# A nanobody against a MerR-type helix-turn-helix domain

The starting design was a 118-residue nanobody, modelled with all three CDR loops against an HTH merR-type domain-containing protein from Oscillatoriaceae.

Target: MVCTEIDYYSIEKVAEMLGVSERTLRRYAAILQKKLGREFDRKKGEPGYTPDAIAALKKFCELRKCKMPIERCAEYLRVNGF

Starting nanobody: QVQLQESGGGLVQAGGSLRLSCAASGTSLKINRNGWYRQAPGKERELVAGITRRGYTFYADSVKSRFTISRDNAKNTVYLQMNSLKPEDTAVYYCAAREYSPFPVWYWGQGTQVTVSS

Numbering runs sequentially along each chain, without an antibody scheme. All structures were computed, and every effect on binding is a judgment drawn from a predicted interface, never a measurement.

The nanobody's R33 in CDR1 and R98 in CDR3 formed salt bridges with target D52. In CDR2, R54 paired with target D41 and E46, while Y56 and F58 lay against the target helix bearing R38 and E39. CDR3 supplied a nonpolar surface, with P102 and F103 covering target Y9, M17, L18 and I54, and W106 resting on target F82.

## Trial 1: F58W and F103S

F58W with F103S was predicted to be severely damaging. Nanobody F58 had rested on target E39, and F103 on M17, L18 and K58, but the variant could not be placed reliably. Serine may have left the nonpolar patch uncovered, though the bulkier tryptophan could also have contributed.

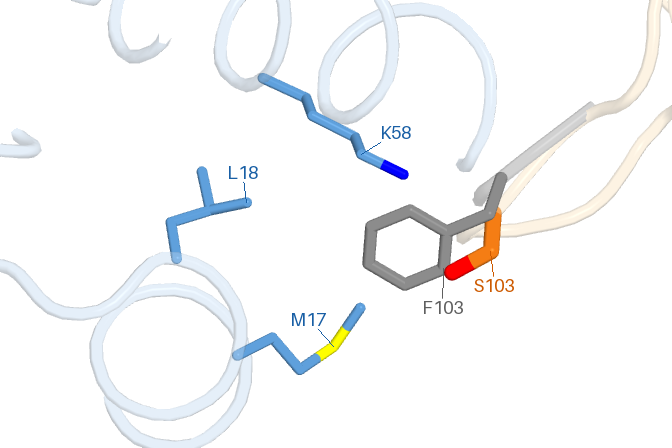
F103S beside target M17, L18 and K58, with the old side chain gray, the new one orange and target residues blue. Only one of the repeated predictions is pictured each time, with dashes for its possible hydrogen bonds; the text follows the consensus of the predictions, so the two can differ.

## Trial 2: R54S and W106D

Combining R54S and W106D gave a large predicted loss. Serine gave up the salt bridges to target D41 and E46, aspartate no longer covered target F82, and nanobody R98 lost its bridge to target D52. Charge pairing and aromatic packing disappeared together, so their costs could not be separated.

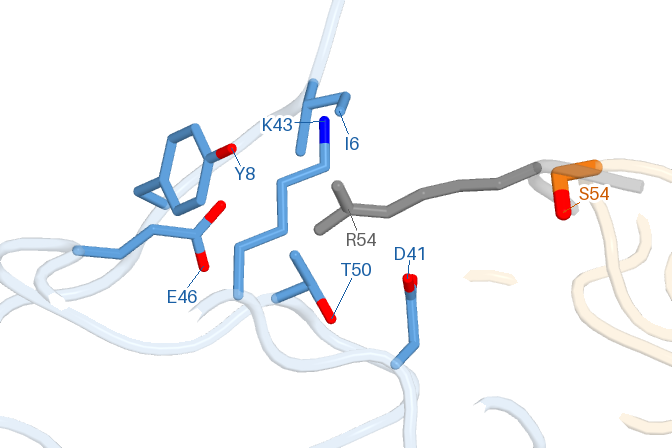
R54S with target I6, D41, K43 and E46.

## Trial 3: Y56N

Y56N underperformed the starting design in silico. Tyrosine had lain across target R38 and E39, whereas asparagine packed only on R38 and hydrogen-bonded to it. The new bond apparently could not replace a broad ring against these long side chains.

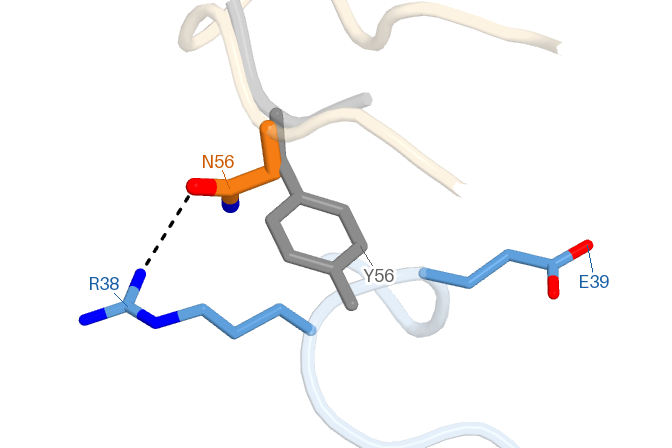
Y56N beside target R38 and E39.

## Trial 4: R33W and R54H

R33W and R54H together were predicted to diminish binding sharply. The arginines had paired with target D52, D41 and E46, and no dependable binding arrangement emerged without them. Neutral tryptophan and mostly uncharged histidine are plausibly poor partners for these carboxylates.

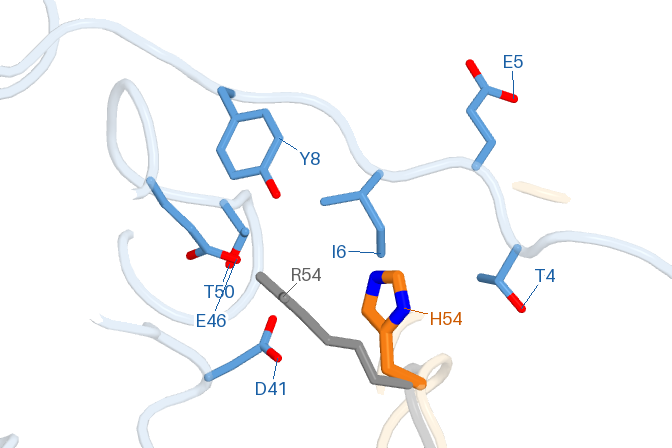
R54H, with the variant laid onto the earlier design's pose, near target I6, D41 and E46.

## Trial 5: Y56F and R98I

A large predicted loss followed Y56F with R98I, and the nanobody's placement became uncertain. Phenylalanine removed only a hydroxyl from the ring facing target R38 and E39. Isoleucine could supply neither arginine's salt bridge to target D52 nor its hydrogen bond to the F82 backbone, making it the likelier cause.

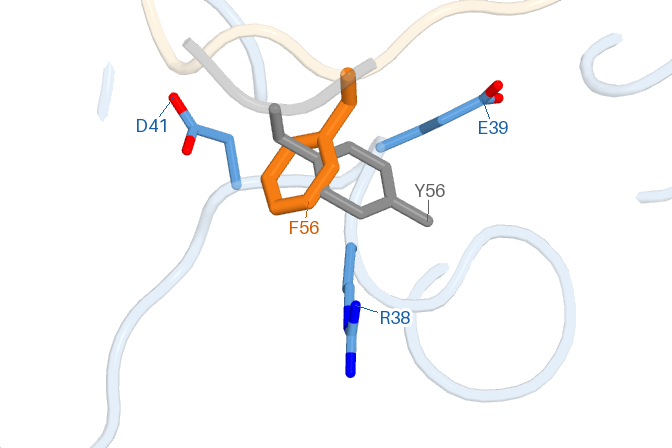
Y56F near target R38, E39 and D41.

## Trial 6: S28D and P104A

S28D with P104A outperformed the start in silico, and both edits were carried forward. Position 28 had no lasting target contact before or after, and alanine gave up proline's packing on target A55. Elsewhere, nanobody P102 gained packing on target P51 and R54 bonded to the D41 backbone, while K30 lost its salt bridge to target E5. The loops may have settled differently, but neither edit could be credited alone.

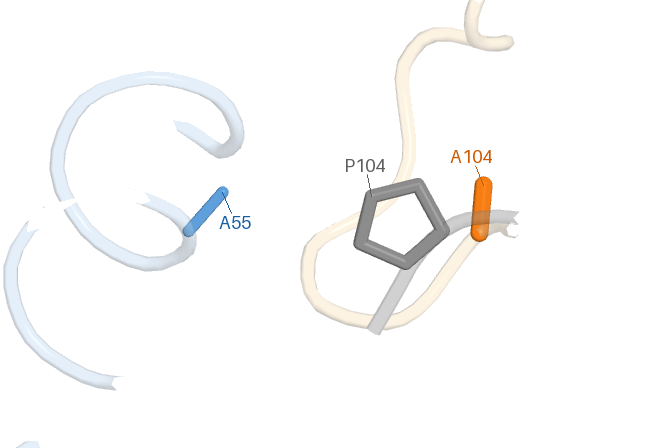
P104A beside target A55.

## Trial 7: F58W and Y100F

F58W with Y100F fell far below the best design so far in silico. The new rings kept the old packing, position 58 on target E39 and position 100 on D7 and P51. However, nanobody R54 lost its bond to the target D41 backbone, and framework D61 its salt bridge to target R78. The larger tryptophan may have nudged the nanobody out of position.

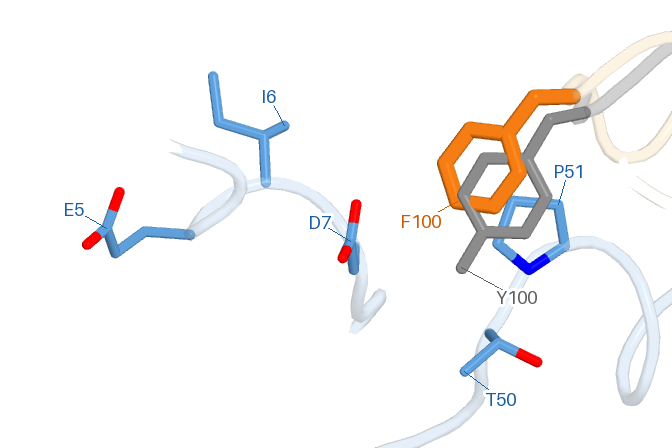
Y100F near target D7 and P51.

## Trial 8: K30S and R54H

K30S with R54H was predicted to diminish binding. Position 30 made no stable contact as either residue. Histidine only grazed target D41, losing arginine's backbone bond and its salt bridges to D41 and E46, which probably explained the loss.

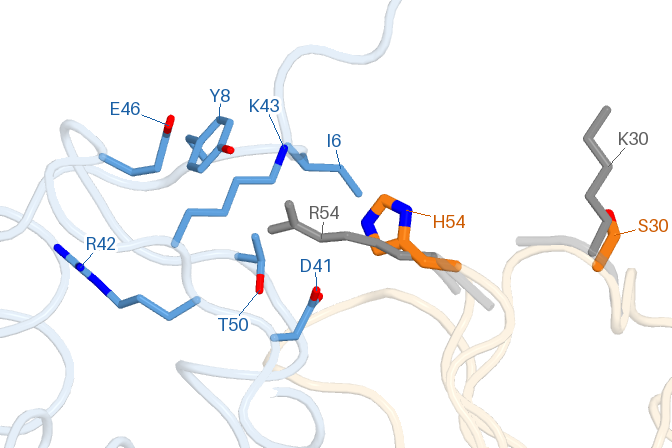
R54H and K30S, with target D41, K43 and E46 among the residues drawn.

## Trial 9: T52S and F103K

The pair T52S and F103K was predicted to be strongly damaging. Position 52 remained marginal to the interface. Phenylalanine had packed on target M17 and K58, but lysine merely brushed K58. A positive charge seems ill suited to a nonpolar patch bordered by another lysine.

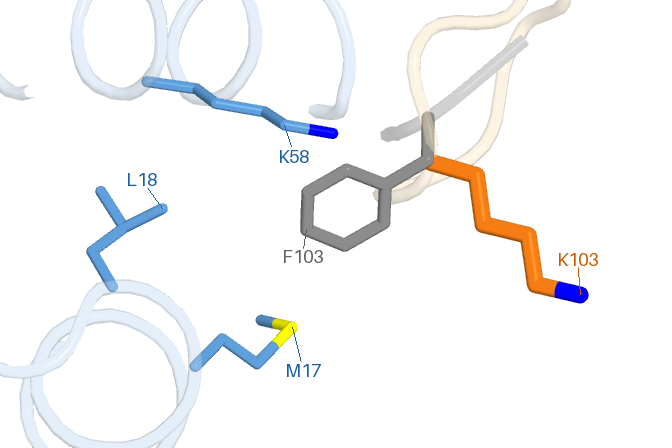
F103K beside target M17, L18 and K58.

## Trial 10: Y56I and F103L

Y56I with F103L underperformed in silico. Isoleucine kept tyrosine's packing on target R38, but leucine lost target M17 and scarcely reached K58. Hydrophobicity alone appeared insufficient, perhaps because a ring's reach and flat shape mattered at one or both positions.

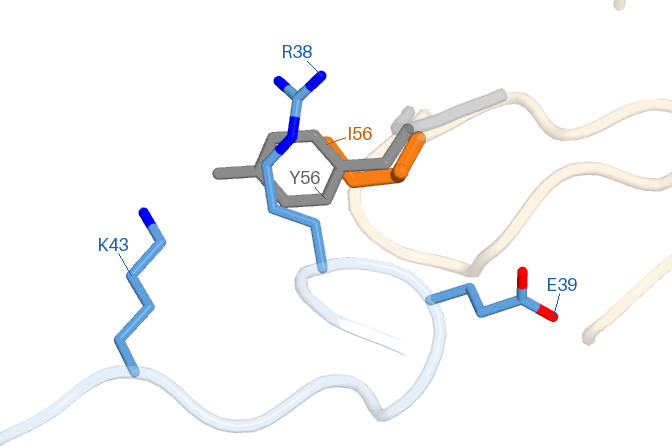
Y56I near target R38, E39 and K43.

## Trial 11: V105E

V105E was predicted to boost binding and joined the best design so far. Neither valine nor glutamate held a contact with the target. Nanobody R98 gained packing on target A55, while R33 lost a salt bridge to target E39. These shifts did not clearly explain the gain.

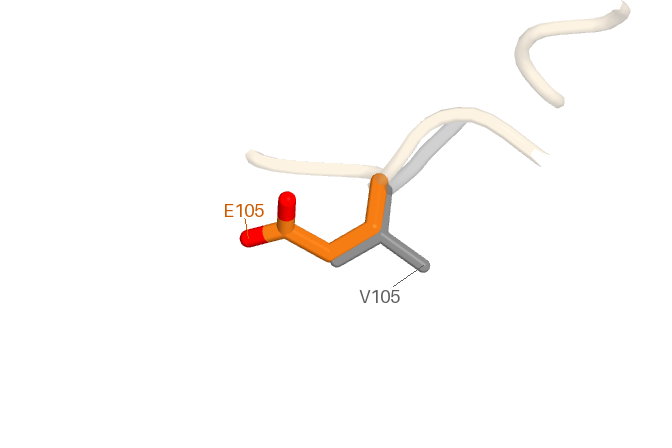
V105E, with no target residue close enough to be drawn.

## Trial 12: Y56F and S101Y

Y56F with S101Y brought a predicted gain, and both were kept. Phenylalanine preserved the packing on target R38 and E39, suggesting that the hydroxyl was dispensable and pointing further toward R98I in trial 5. Position 101 only skimmed target P51 before and after, so the contacts left the improvement unexplained.

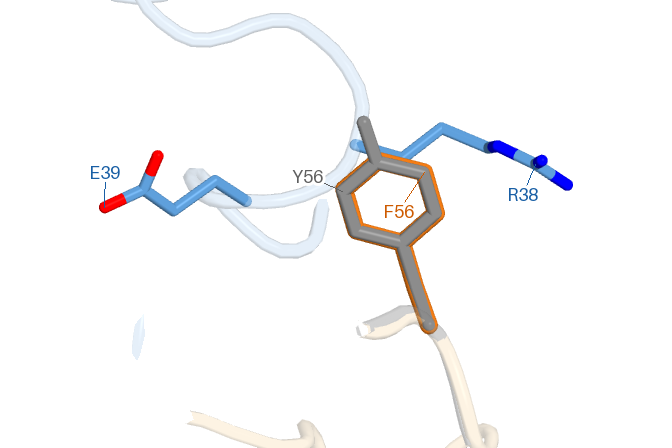
Y56F beside target R38 and E39.

## Trial 13: F56L and Y101D

F56L with Y101D underperformed by a wide margin in silico. Leucine lost the ring's packing on target E39 and hardly reached R38, while aspartate stayed at the edge of target P51. Nanobody F103 also slipped off target L18. The result fitted a preference for a ring at 56, although the added negative charge may have contributed.

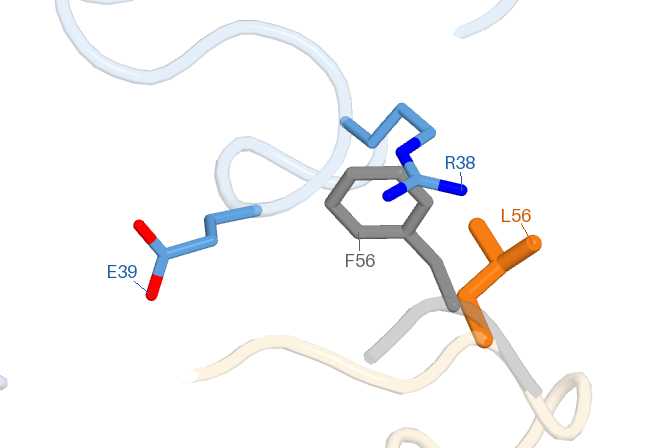
F56L beside target R38 and E39.

## Trial 14: F58K

F58K alone produced a large predicted loss. Lysine still packed on target E39, adding a salt bridge to it and a hydrogen bond to the R78 backbone. Yet nanobody R54 lost its packing on target I6 and its bond to the D41 backbone, and D61 lost its bridge to target R78. An attractive local charge pair seemingly came at the expense of the wider fit.

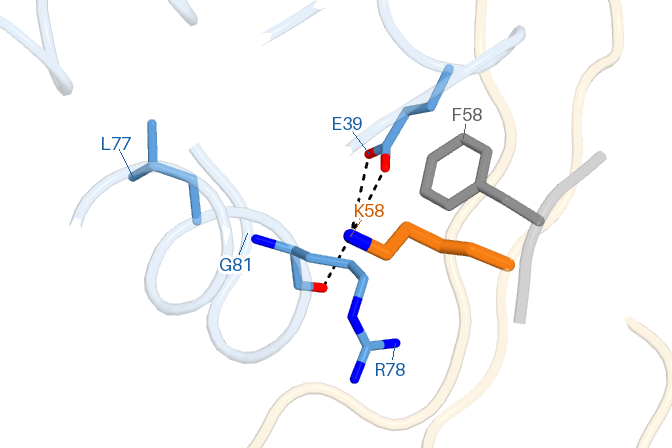
F58K with target E39, L77, R78 and G81.

## Trial 15: F58H and Y100S

F58H with Y100S was predicted to be tolerated, leaving the best design so far unchanged. Histidine kept a ring on target E39 and added a hydrogen bond to it, while serine retained little of tyrosine's contact with target P51. Either both edits were mild or their effects offset each other.

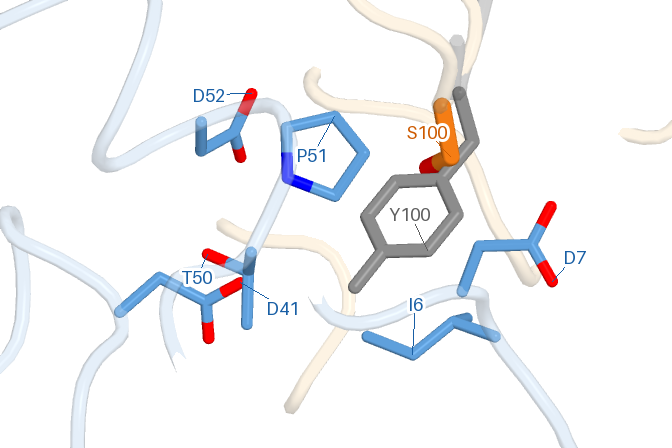
Y100S near target D7, P51 and D52.

## Trial 16: F58R and Y100K

F58R with Y100K was predicted to be highly damaging. Arginine formed a salt bridge with target E39 and bonded to the R78 backbone, but also approached R78's positive charge. Lysine traded packing on target P51 for a bond to the E5 backbone. As with F58K, nanobody R54 lost its I6 packing and D41 backbone bond, suggesting a similar disturbance.

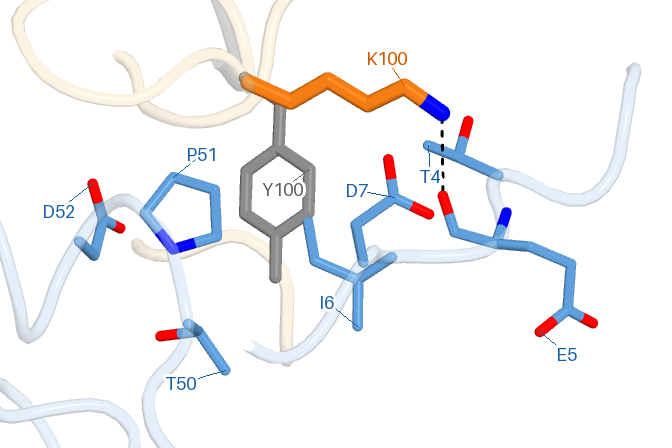
Y100K near target E5, D7 and P51.

## Trial 17: R54L and Y100A

R54L with Y100A gave a steep predicted loss and no trustworthy model of the complex. Leucine could not reproduce the salt bridges to target D41 and E46, and alanine removed the ring on target P51. Since a small residue at 100 had been tolerated in trial 15, the missing arginine was the stronger suspect.

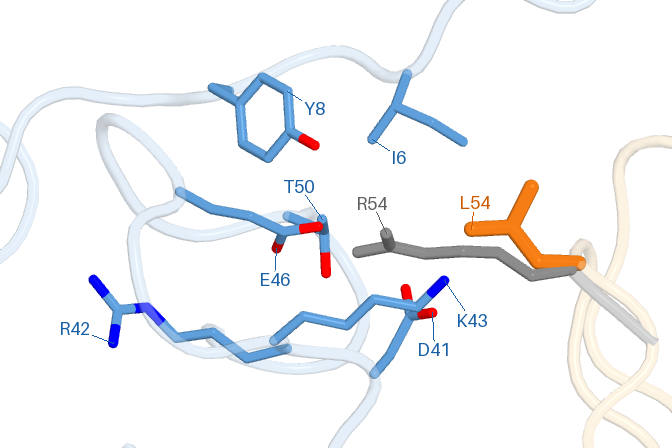
R54L, with the variant laid onto the earlier design's pose, near target I6, D41 and E46.

## Trial 18: T52F and W106F

T52F with W106F was predicted to diminish binding greatly. Phenylalanine at 52 packed on target E39, which threonine had only grazed, while nanobody R33 lost its bond to the E39 backbone. Position 106 still rested on target F82. Crowding near E39 was a plausible cause, though the smaller ring at 106 could not be excluded.

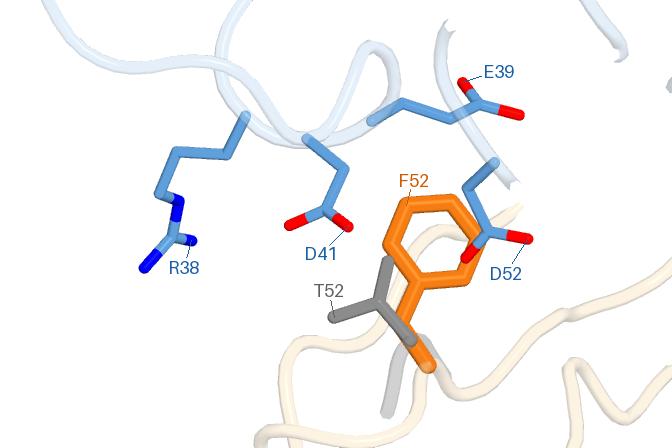
T52F near target R38, E39, D41 and D52.

## The final design and the target's preferences

The best design overall came from trial 12 and carried S28D, Y56F, S101Y, P104A and V105E. It far outperformed the start in silico, with a confidently modelled interface.

Final nanobody: QVQLQESGGGLVQAGGSLRLSCAASGTDLKINRNGWYRQAPGKERELVAGITRRGFTFYADSVKSRFTISRDNAKNTVYLQMNSLKPEDTAVYYCAAREYYPFAEWYWGQGTQVTVSS

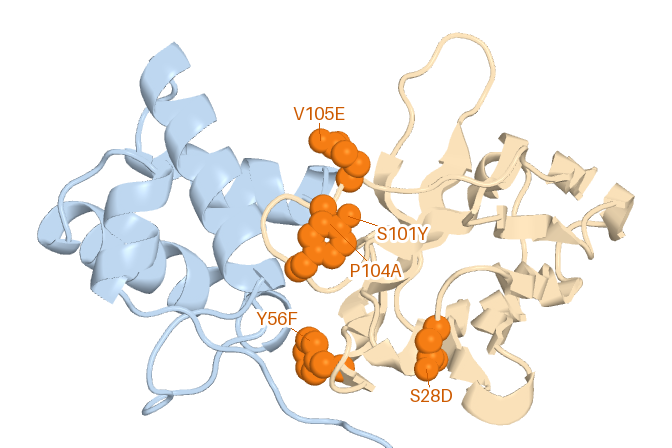
The final complex, with the target pale blue, the nanobody pale orange and side chains that differ from the start as orange spheres.

The predictions favored arginines at nanobody positions 33 and 98, facing target D52, and at 54, facing D41 and E46. They also favored P102 and an aromatic F103 over the target's nonpolar patch around M17, L18 and I54, with W106 on F82. P102 was never varied, and the others changed only in paired edits, so their individual importance remained an inference.

Against target R38 and E39, the predictions preferred a phenyl ring at nanobody position 56, a modestly sized ring at 58 and a small residue at 52. Position 100 appeared more forgiving, and gains came with edits at 28, 101, 104 and 105, which ended up making little or no direct contact. The changes to avoid were removing the arginines, shrinking or charging F103, and placing a long positive side chain at 58, even where it formed a new salt bridge.